Mutations in a nanobody modelled against an Actinomycetota DUF952 protein

The target was a DUF952 domain-containing protein from Actinomycetota: MIWHIALKTDWVDAQAVGDYCVSTRGMTLDEVGYIHCSKPEQIEGVAERFYSDLSELLLLEIDPDLVDADIIDEPPAPGVEELFAHIYGPLPIAAVRSVRQWTKSETGWQLPDQGPESAAALSEPFSA

The starting nanobody, numbered sequentially like the target, was: EVQLVESGGGLVQAGGSLRLSCVASGISIGYATLAWYRQPPGNERDWVATILGGSQFYADSVKGRFTVSRDNAKNTLYLQMNSLEPEDTATYYCWDVNIDIWGQGTLVTVSS

This is the structural model for those sequences.
């Protein structure tokens, strides 16, 4: 399973259309060429890097078998050795297995010890 | 229209310091992924530094001497260059990694 950190407004907009097309906050799939995704162990670092000013996020659990576009593990930038999953096309909302609400704590962006699957579900999993 | 415009280059003696600026328009750089590259005369562009969210990464040749940072209020990326050496002579470019947009470059010349 791969995960995506989303803003609530972007997820709501995607449900109206059927596809999610945001790469990272404020940047579209068309502008970047891919949707930036994370493995479970990478989520806290990404939230601290890019969402430190926010207090509420969504976690999208993605079934990669339901994504038509290529998914490539690659570095996000020069000099970075860590690999992140990139989806090179639209993310169908039917590929999103669960949506979790994630609230920033006083100590920062912390997930439950059991990972993002333990965050509170916002809605039931979607199916095709 | 997205534009990146570098400035702050010039002539400096070895051991000196310069601060380069890259002013962005058409995007907010607050959470962008940005990099500095340099092109020495007659050579290819070389990676210098990357800012990825709140994290910074440096080429070995500049580590400890150069610092990349940003000021979100001014929508500006900086490269602070200290302890400059003649080998640092190059045109310096800023690059938005995500949308693949380059600035025009600013020339830095370090005299011995």
């Amino acid at each position: 399973m791969i995960w995506h950190i989303a803003l609530k407004t972007d997820w709501v907009d995607a449900q109206a259309v059927g596809d999610y097309c945001v790469s990272t906050r404020g940047m579209t799939l068309d502008e970047v060429g891919y949707i930036h995704c994370s493995k479970p162990e990478q989520i806290e670092g990404v939230a601290e890097r890019f969402y430190s000013d926010l207090s509420e996020l969504l976690l999208l659990e993605i079934d990669p078998d339901l994504v038509d576009a290529d998914i490539i593990d690659e570095p996000p930038a020069p000099g970075v050795e860590e690999l992140f999953a990139h989806i090179y096309g639209p993310l169908p909302i039917a590929a999103v297995r669960s949506v979790r609400q994630w609230t920033k704590s006083e100590t920062g962006w912390q997930l439950p010890d059991q990972g993002p699957e333990s965050a509170a579900a916002l809605s039931e999993p979607f199916s095709a | 229209e997205v534009q990146l415009v570098e400035s702050g280059g010039g002539l400096v003696q070895a051991g000196g310091s310069l601060r380069l600026s890259c002013v962005a328009s058409g995007i907010s750089i607050g959470y962008a992924t940005l990099a500095w590259y340099r092109q020495p005369p007659g050579n290819e562009r070389d990676w210098v530094a990357t800012i990825l969210g709140g994290s910074q990464f440096y080429a070995d040749s500049v580590k400890g001497r150069f610092t990349v940072s940003r000021d979100n209020a001014k929508n500006t990326l900086y490269l602070q260059m200290n302890s400059l050496e003649p080998e640092d002579t190059a045109t310096y470019y800023c690059w938005d990694v995500n949308i693949d947009i380059w600035g025009q470059g600013t020339l830095v010349t370090v005299s011995s």

All structures and effects described here were computed from a model of the complex, and none was measured.

The first design, N98F in the binder's CDR3, was disfavored by the calculation. N98 had rested against target M27 and V32, whereas the phenylalanine kept only M27. In CDR2, L52 and S55 also lost contact with target R49, suggesting that the ring disturbed the fit beyond its own site. The starting sequence remained the working design.

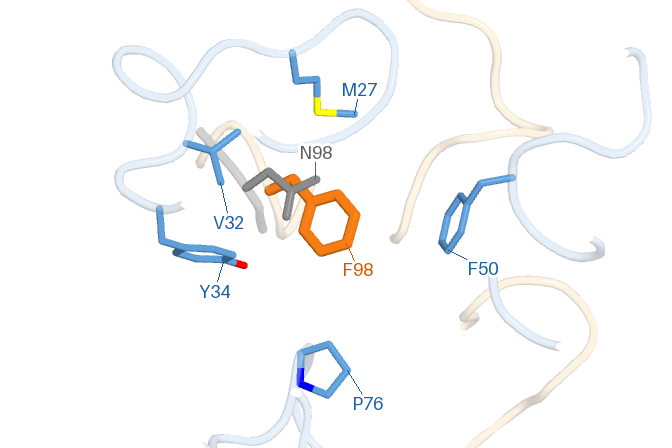
N98F near target M27 and V32, with the old side chain in gray, the new one in orange and target residues in blue. Only one of the repeated predictions is pictured each time, with dashes for its possible hydrogen bonds; only those that persist from model to model count as bonds in the text.

Y31F in CDR1 was predicted to be harmless but brought no gain, and it was not kept. Without its hydroxyl, the ring lay against target F50 instead of R25, apparently an even trade.

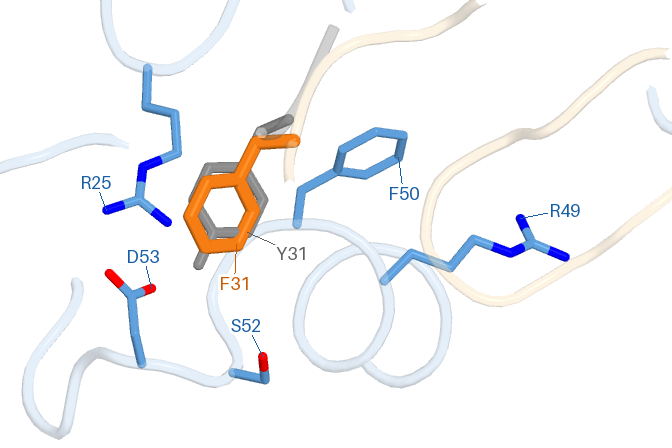
Y31F with target R25 and F50.

The combination G54D+W95Y+N98Y was computed to be unfavorable. In CDR2, G54 had formed a backbone hydrogen bond with target R49, but the aspartate only grazed E48 and R49. In CDR3, the smaller ring at 95 lost target P78, while Y98 added T24 to its contacts with M27 and V32. Binder L52 and S55 again lost R49. No single mutation could be blamed.

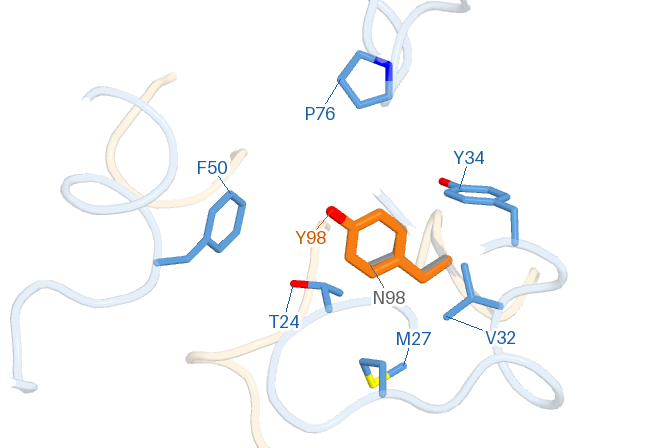
N98Y with target T24, M27 and V32.

Y31P+T33I+L52I was predicted to be damaging. The proline gave up most of the contact with target R25. In CDR1, I33 gained packing against target F50, but I52 kept only F50, losing R49 and V80. The hydrogen bond from binder S55 to R49 and the contact of binder V97 with target P78 also disappeared, so the losses probably outweighed the gain.

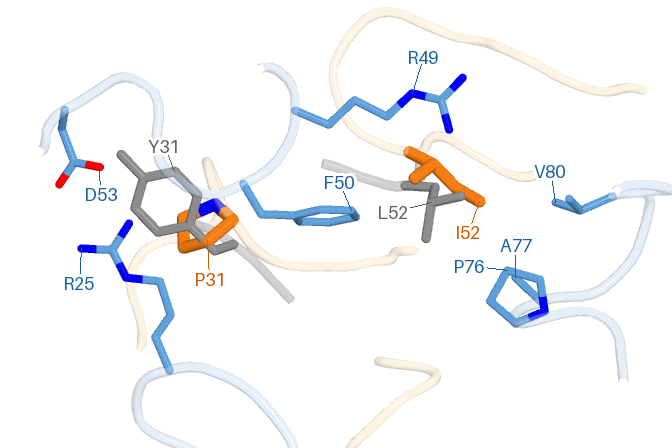
L52I and Y31P with target R25, R49, F50 and V80.

The calculation strongly disfavored L52P+G53P+F57G, all in CDR2. L52 had contacted target R49, F50 and V80, and F57 had covered G79 and V80. The variant could not be placed reliably, so its contacts were unknown. Adjacent prolines may have distorted the loop while the glycine removed a packing surface.

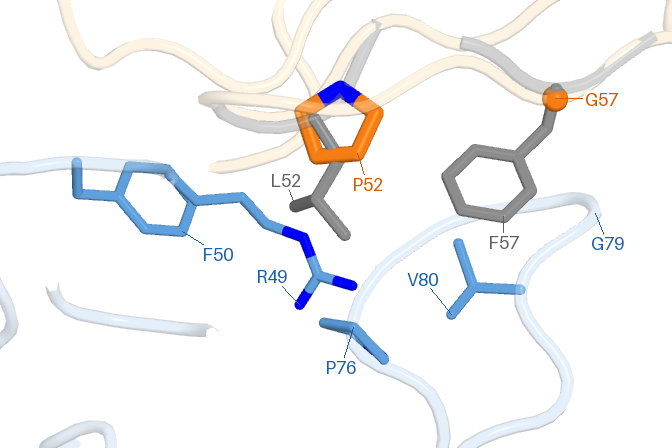
L52P and F57G, overlaid on the earlier design's pose, with target R49, F50, G79 and V80.

L52F was predicted to be advantageous and became the working design. The phenylalanine retained the leucine's contacts with target R49, F50 and V80 and also reached P76 and F84. A larger, flat side chain probably filled this mostly nonpolar patch more completely, enough to offset the loss of the hydrogen bond between binder S55 and R49.

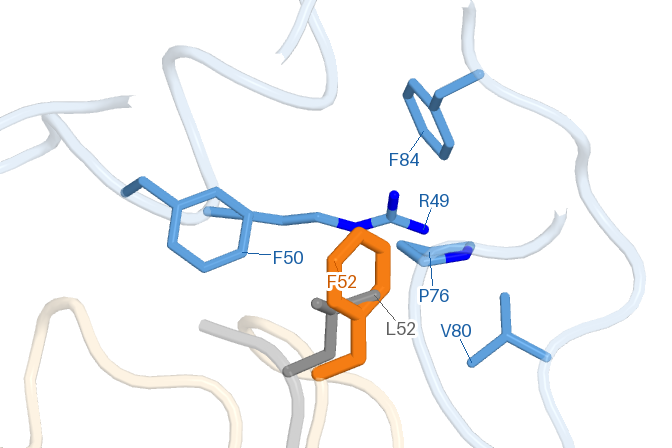
L52F with target R49, F50, P76, V80 and F84.

T50R in CDR2 was computed to be highly unfavorable. The threonine had hydrogen-bonded to the backbone of target P78, and the arginine variant yielded no dependable pose. A long, charged side chain probably could not be accommodated where a short one had met the target's main chain.

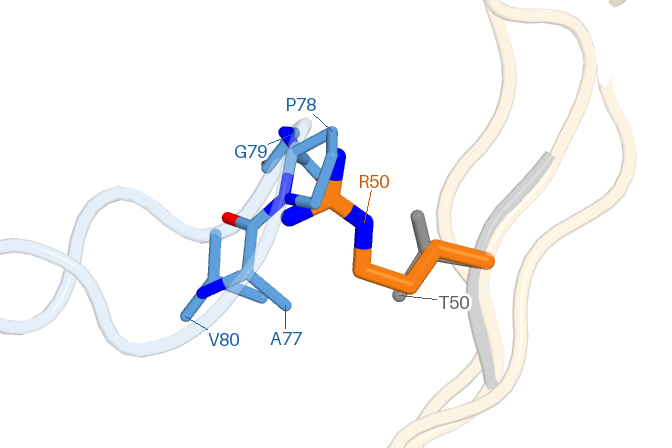
T50R, overlaid on the earlier design's pose, with target A77, P78, G79 and V80.

For V97F in CDR3, the predicted harm was also large. The valine had sat against target A77 and P78, and the phenylalanine kept both and added P76. These contacts did not explain the result, although crowding of the target loop was a possibility.

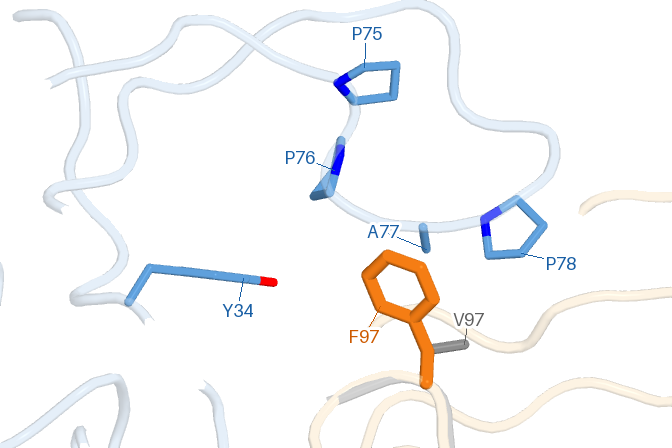
V97F with target P76, A77 and P78.

F52I+G54S+F57Y was disfavored relative to the working design. The isoleucine held target F50 and P76 but lost R49, V80 and F84. S54, like the glycine it replaced, made little contact, and Y57 preserved the packing on target G79 and V80. The clearest structural loss was therefore at binder position 52.

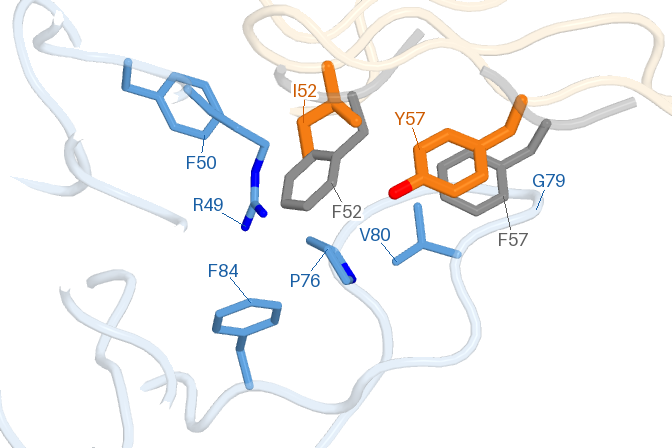
F52I and F57Y with target F50, P76, G79, V80 and F84.

F52Y+G54S+F57G was predicted to be harmful. The tyrosine kept most of the phenylalanine's partners but not target F84, and G57 no longer covered G79 and V80. S54 formed a backbone hydrogen bond with target R49, and binder Y31 picked up target F50, but these gains apparently did not make up for the lost packing.

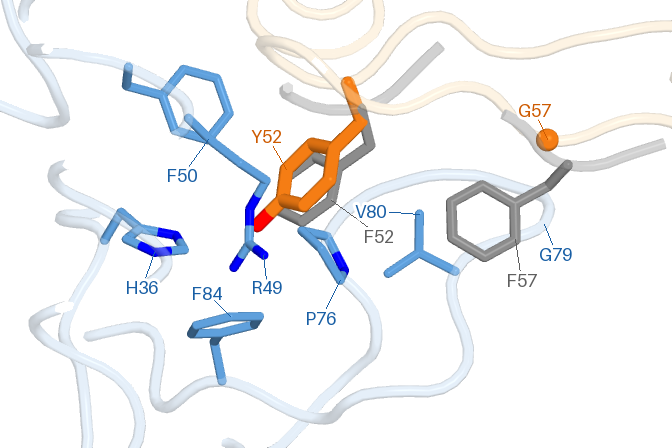
F52Y and F57G with target F50, G79, V80 and F84.

On its own, F52I was computed to be unfavorable. Contact again shrank to target F50 and P76, with R49, V80 and F84 lost. This isolated a cost that may have contributed to the earlier combinations containing I52. Nonpolar character alone seemed insufficient, as the shorter, branched side chain did not span the patch.

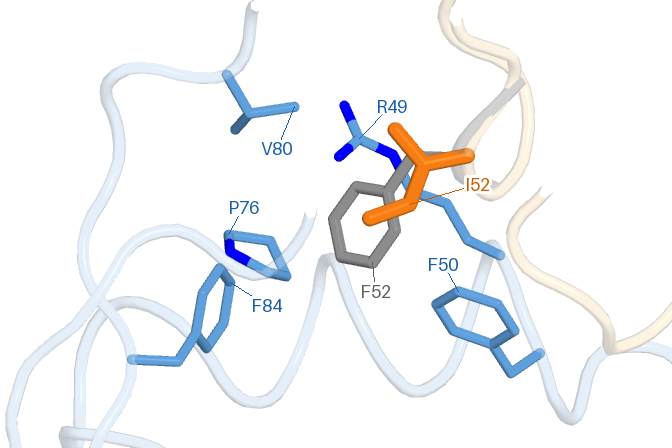
F52I with target R49, F50, P76, V80 and F84.

F52D+G53A+G54S was strongly disfavored. The aspartate only skimmed target R49 and F50, consistent with a small, charged group being ill suited to a largely nonpolar site. A53 pressed against R49, which the glycine had hardly reached, and S54 added little. In CDR3, N98 lost target V32 and I99 lost target E31.

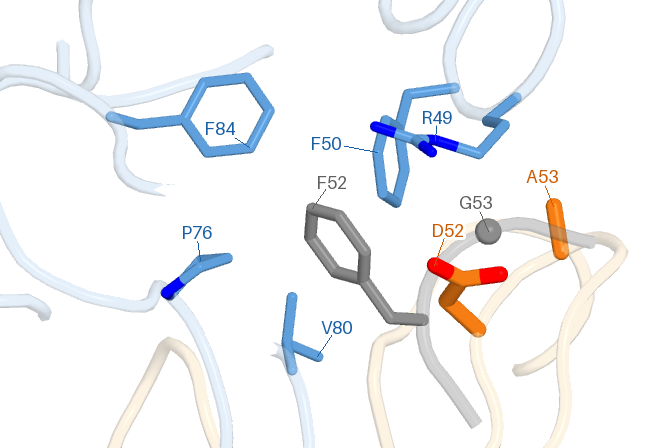
F52D and G53A with target R49, F50 and V80.

A32P in CDR1 was predicted to be damaging. Neither alanine nor proline had a stable contact with the target, but binder N98 lost target V32. The effect was presumably indirect, perhaps arising from the constraint that proline places on the backbone.

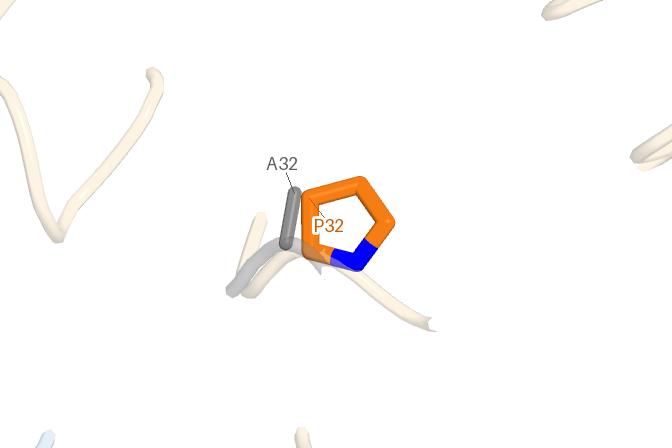
A32P, with no target residue close enough to be drawn.

The calculation disfavored G53S by a wide margin. The glycine had been only marginally in contact with target R49 and F50, whereas the serine packed against both. Binder Y31 gained F50, but binder F52 lost R49. Even a small side chain at 53 thus appeared to disturb its neighbor's fit, or to oppose a backbone shape that glycine allowed.

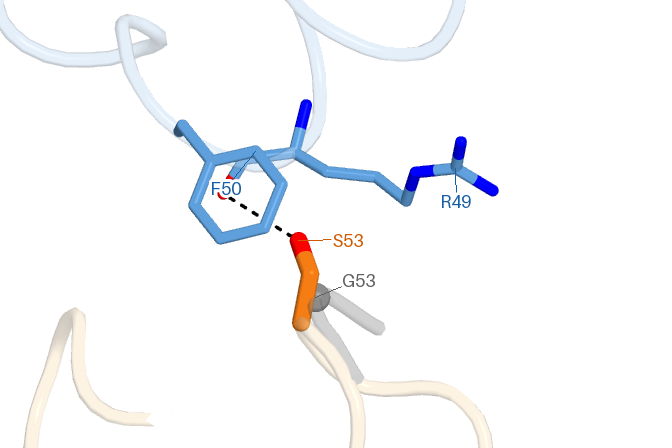
G53S with target R49 and F50.

Y31R+F52I+G53R was predicted to be very harmful. In the working design, Y31 had both packed against and hydrogen-bonded to target R25. The new arginines each put a positive charge near R25, where repulsion would be expected, although R53 also lay against target F50. I52 touched only target F50 and A77. With two of the positions already sensitive on their own, the share due to charge was uncertain.

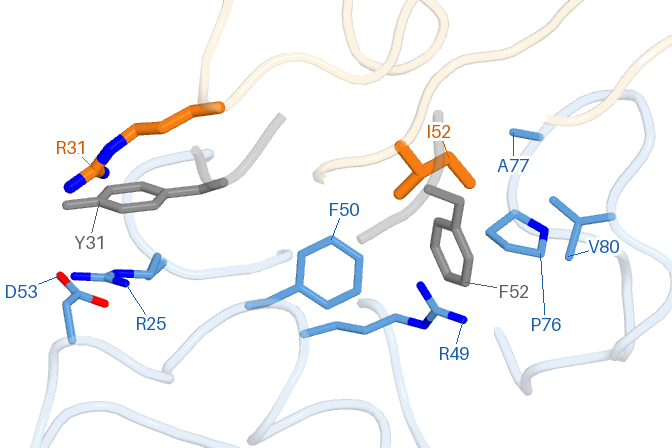
F52I and Y31R with target R25, F50 and A77.

G53N was computed to be highly unfavorable. The asparagine packed against target R49, and binder Y31 gained target F50, but binder F52 lost F50 and framework R70 came close to the like-charged R49. As with serine, a new contact at 53 came at the expense of F52, supporting the inference that this position needed glycine.

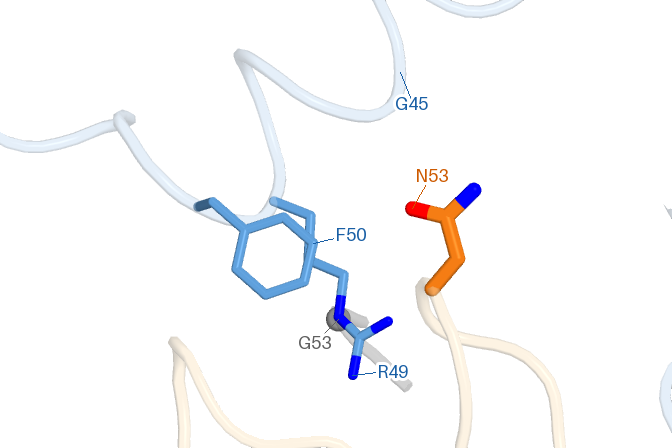
G53N with target R49 and F50.

F52L+S55D+F57P was predicted to be severely damaging. D55 formed a salt bridge with target R49, which the serine had scarcely contacted. However, returning to leucine gave up target P76 and F84, and P57 kept G79 but lost V80. Reduced packing and a proline in CDR2 may have masked any benefit from the charge pair.

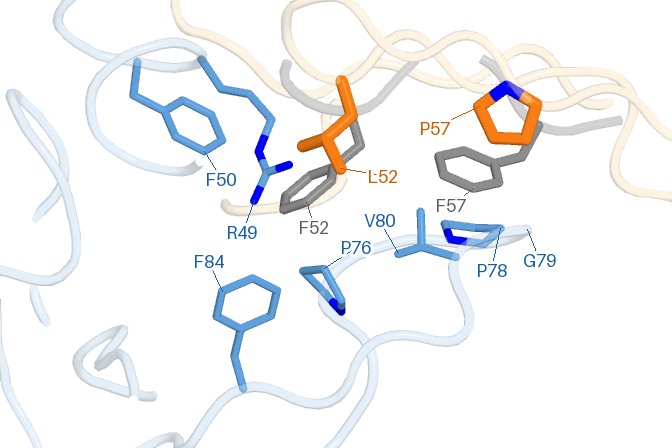
F52L and F57P with target P76, G79, V80 and F84.

A32K+G54S+S55D was favored by the calculation and became the working design. K32 packed against target M27, where the alanine had had no steady partner, although binder N98 lost target V32. S54 made a backbone hydrogen bond with target R49, and D55 both packed against R49 and formed a salt bridge with it. Pairing that arginine while retaining binder F52 and F57 plausibly explained the gain, but none of these mutations was tested alone.

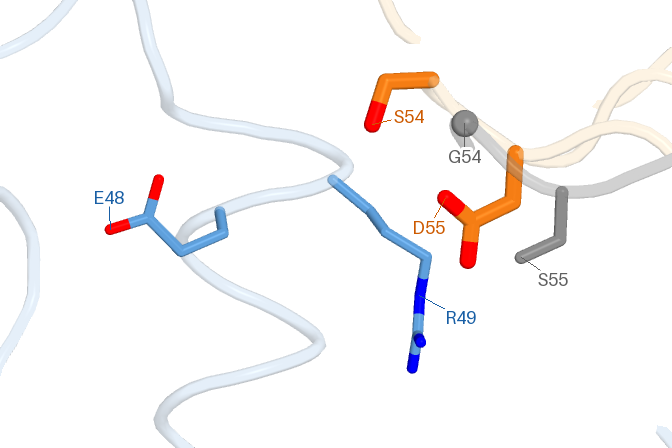
S55D and G54S with target E48 and R49.

The best design overall carried A32K+L52F+G54S+S55D. It had a confidently modelled interface and was strongly favored over the start. Its sequence was: EVQLVESGGGLVQAGGSLRLSCVASGISIGYKTLAWYRQPPGNERDWVATIFGSDQFYADSVKGRFTVSRDNAKNTLYLQMNSLEPEDTATYYCWDVNIDIWGQGTLVTVSS

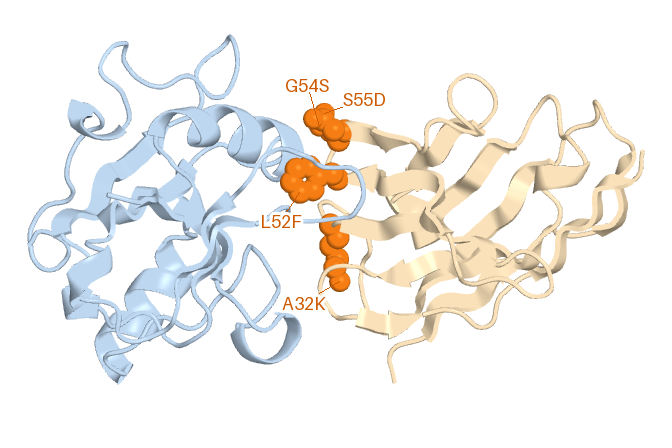
The final complex, with the target in pale blue, the binder in pale orange and side chains that differ from the start as orange spheres.

Taken together, the predictions favored phenylalanine at binder position 52, spanning target R49, F50, P76, V80 and F84, with glycine beside it at 53. The target's P76 to V80 loop was held by binder framework residues Y37 and W47, the aromatic rings of F57 and W95, a compact V97 and a short hydrogen-bond donor at T50. In the favored combination, target R49 was met by the backbone of binder S54 and the negative charge of D55, and target M27 by binder K32 and N98. Binder I99 rested on target E31, and either tyrosine or phenylalanine was tolerated at binder 31 in the starting background.

The predictions disfavored isoleucine at binder 52, every side chain tried at 53, arginine at 50, phenylalanine at 97 or 98 and proline at 32. On the weaker evidence of combined mutations, they also argued against prolines in CDR2, removal of the ring at 57 and positive charge near target R25. Added contacts were not enough in themselves, and both computed gains came with F52 in full contact with its patch.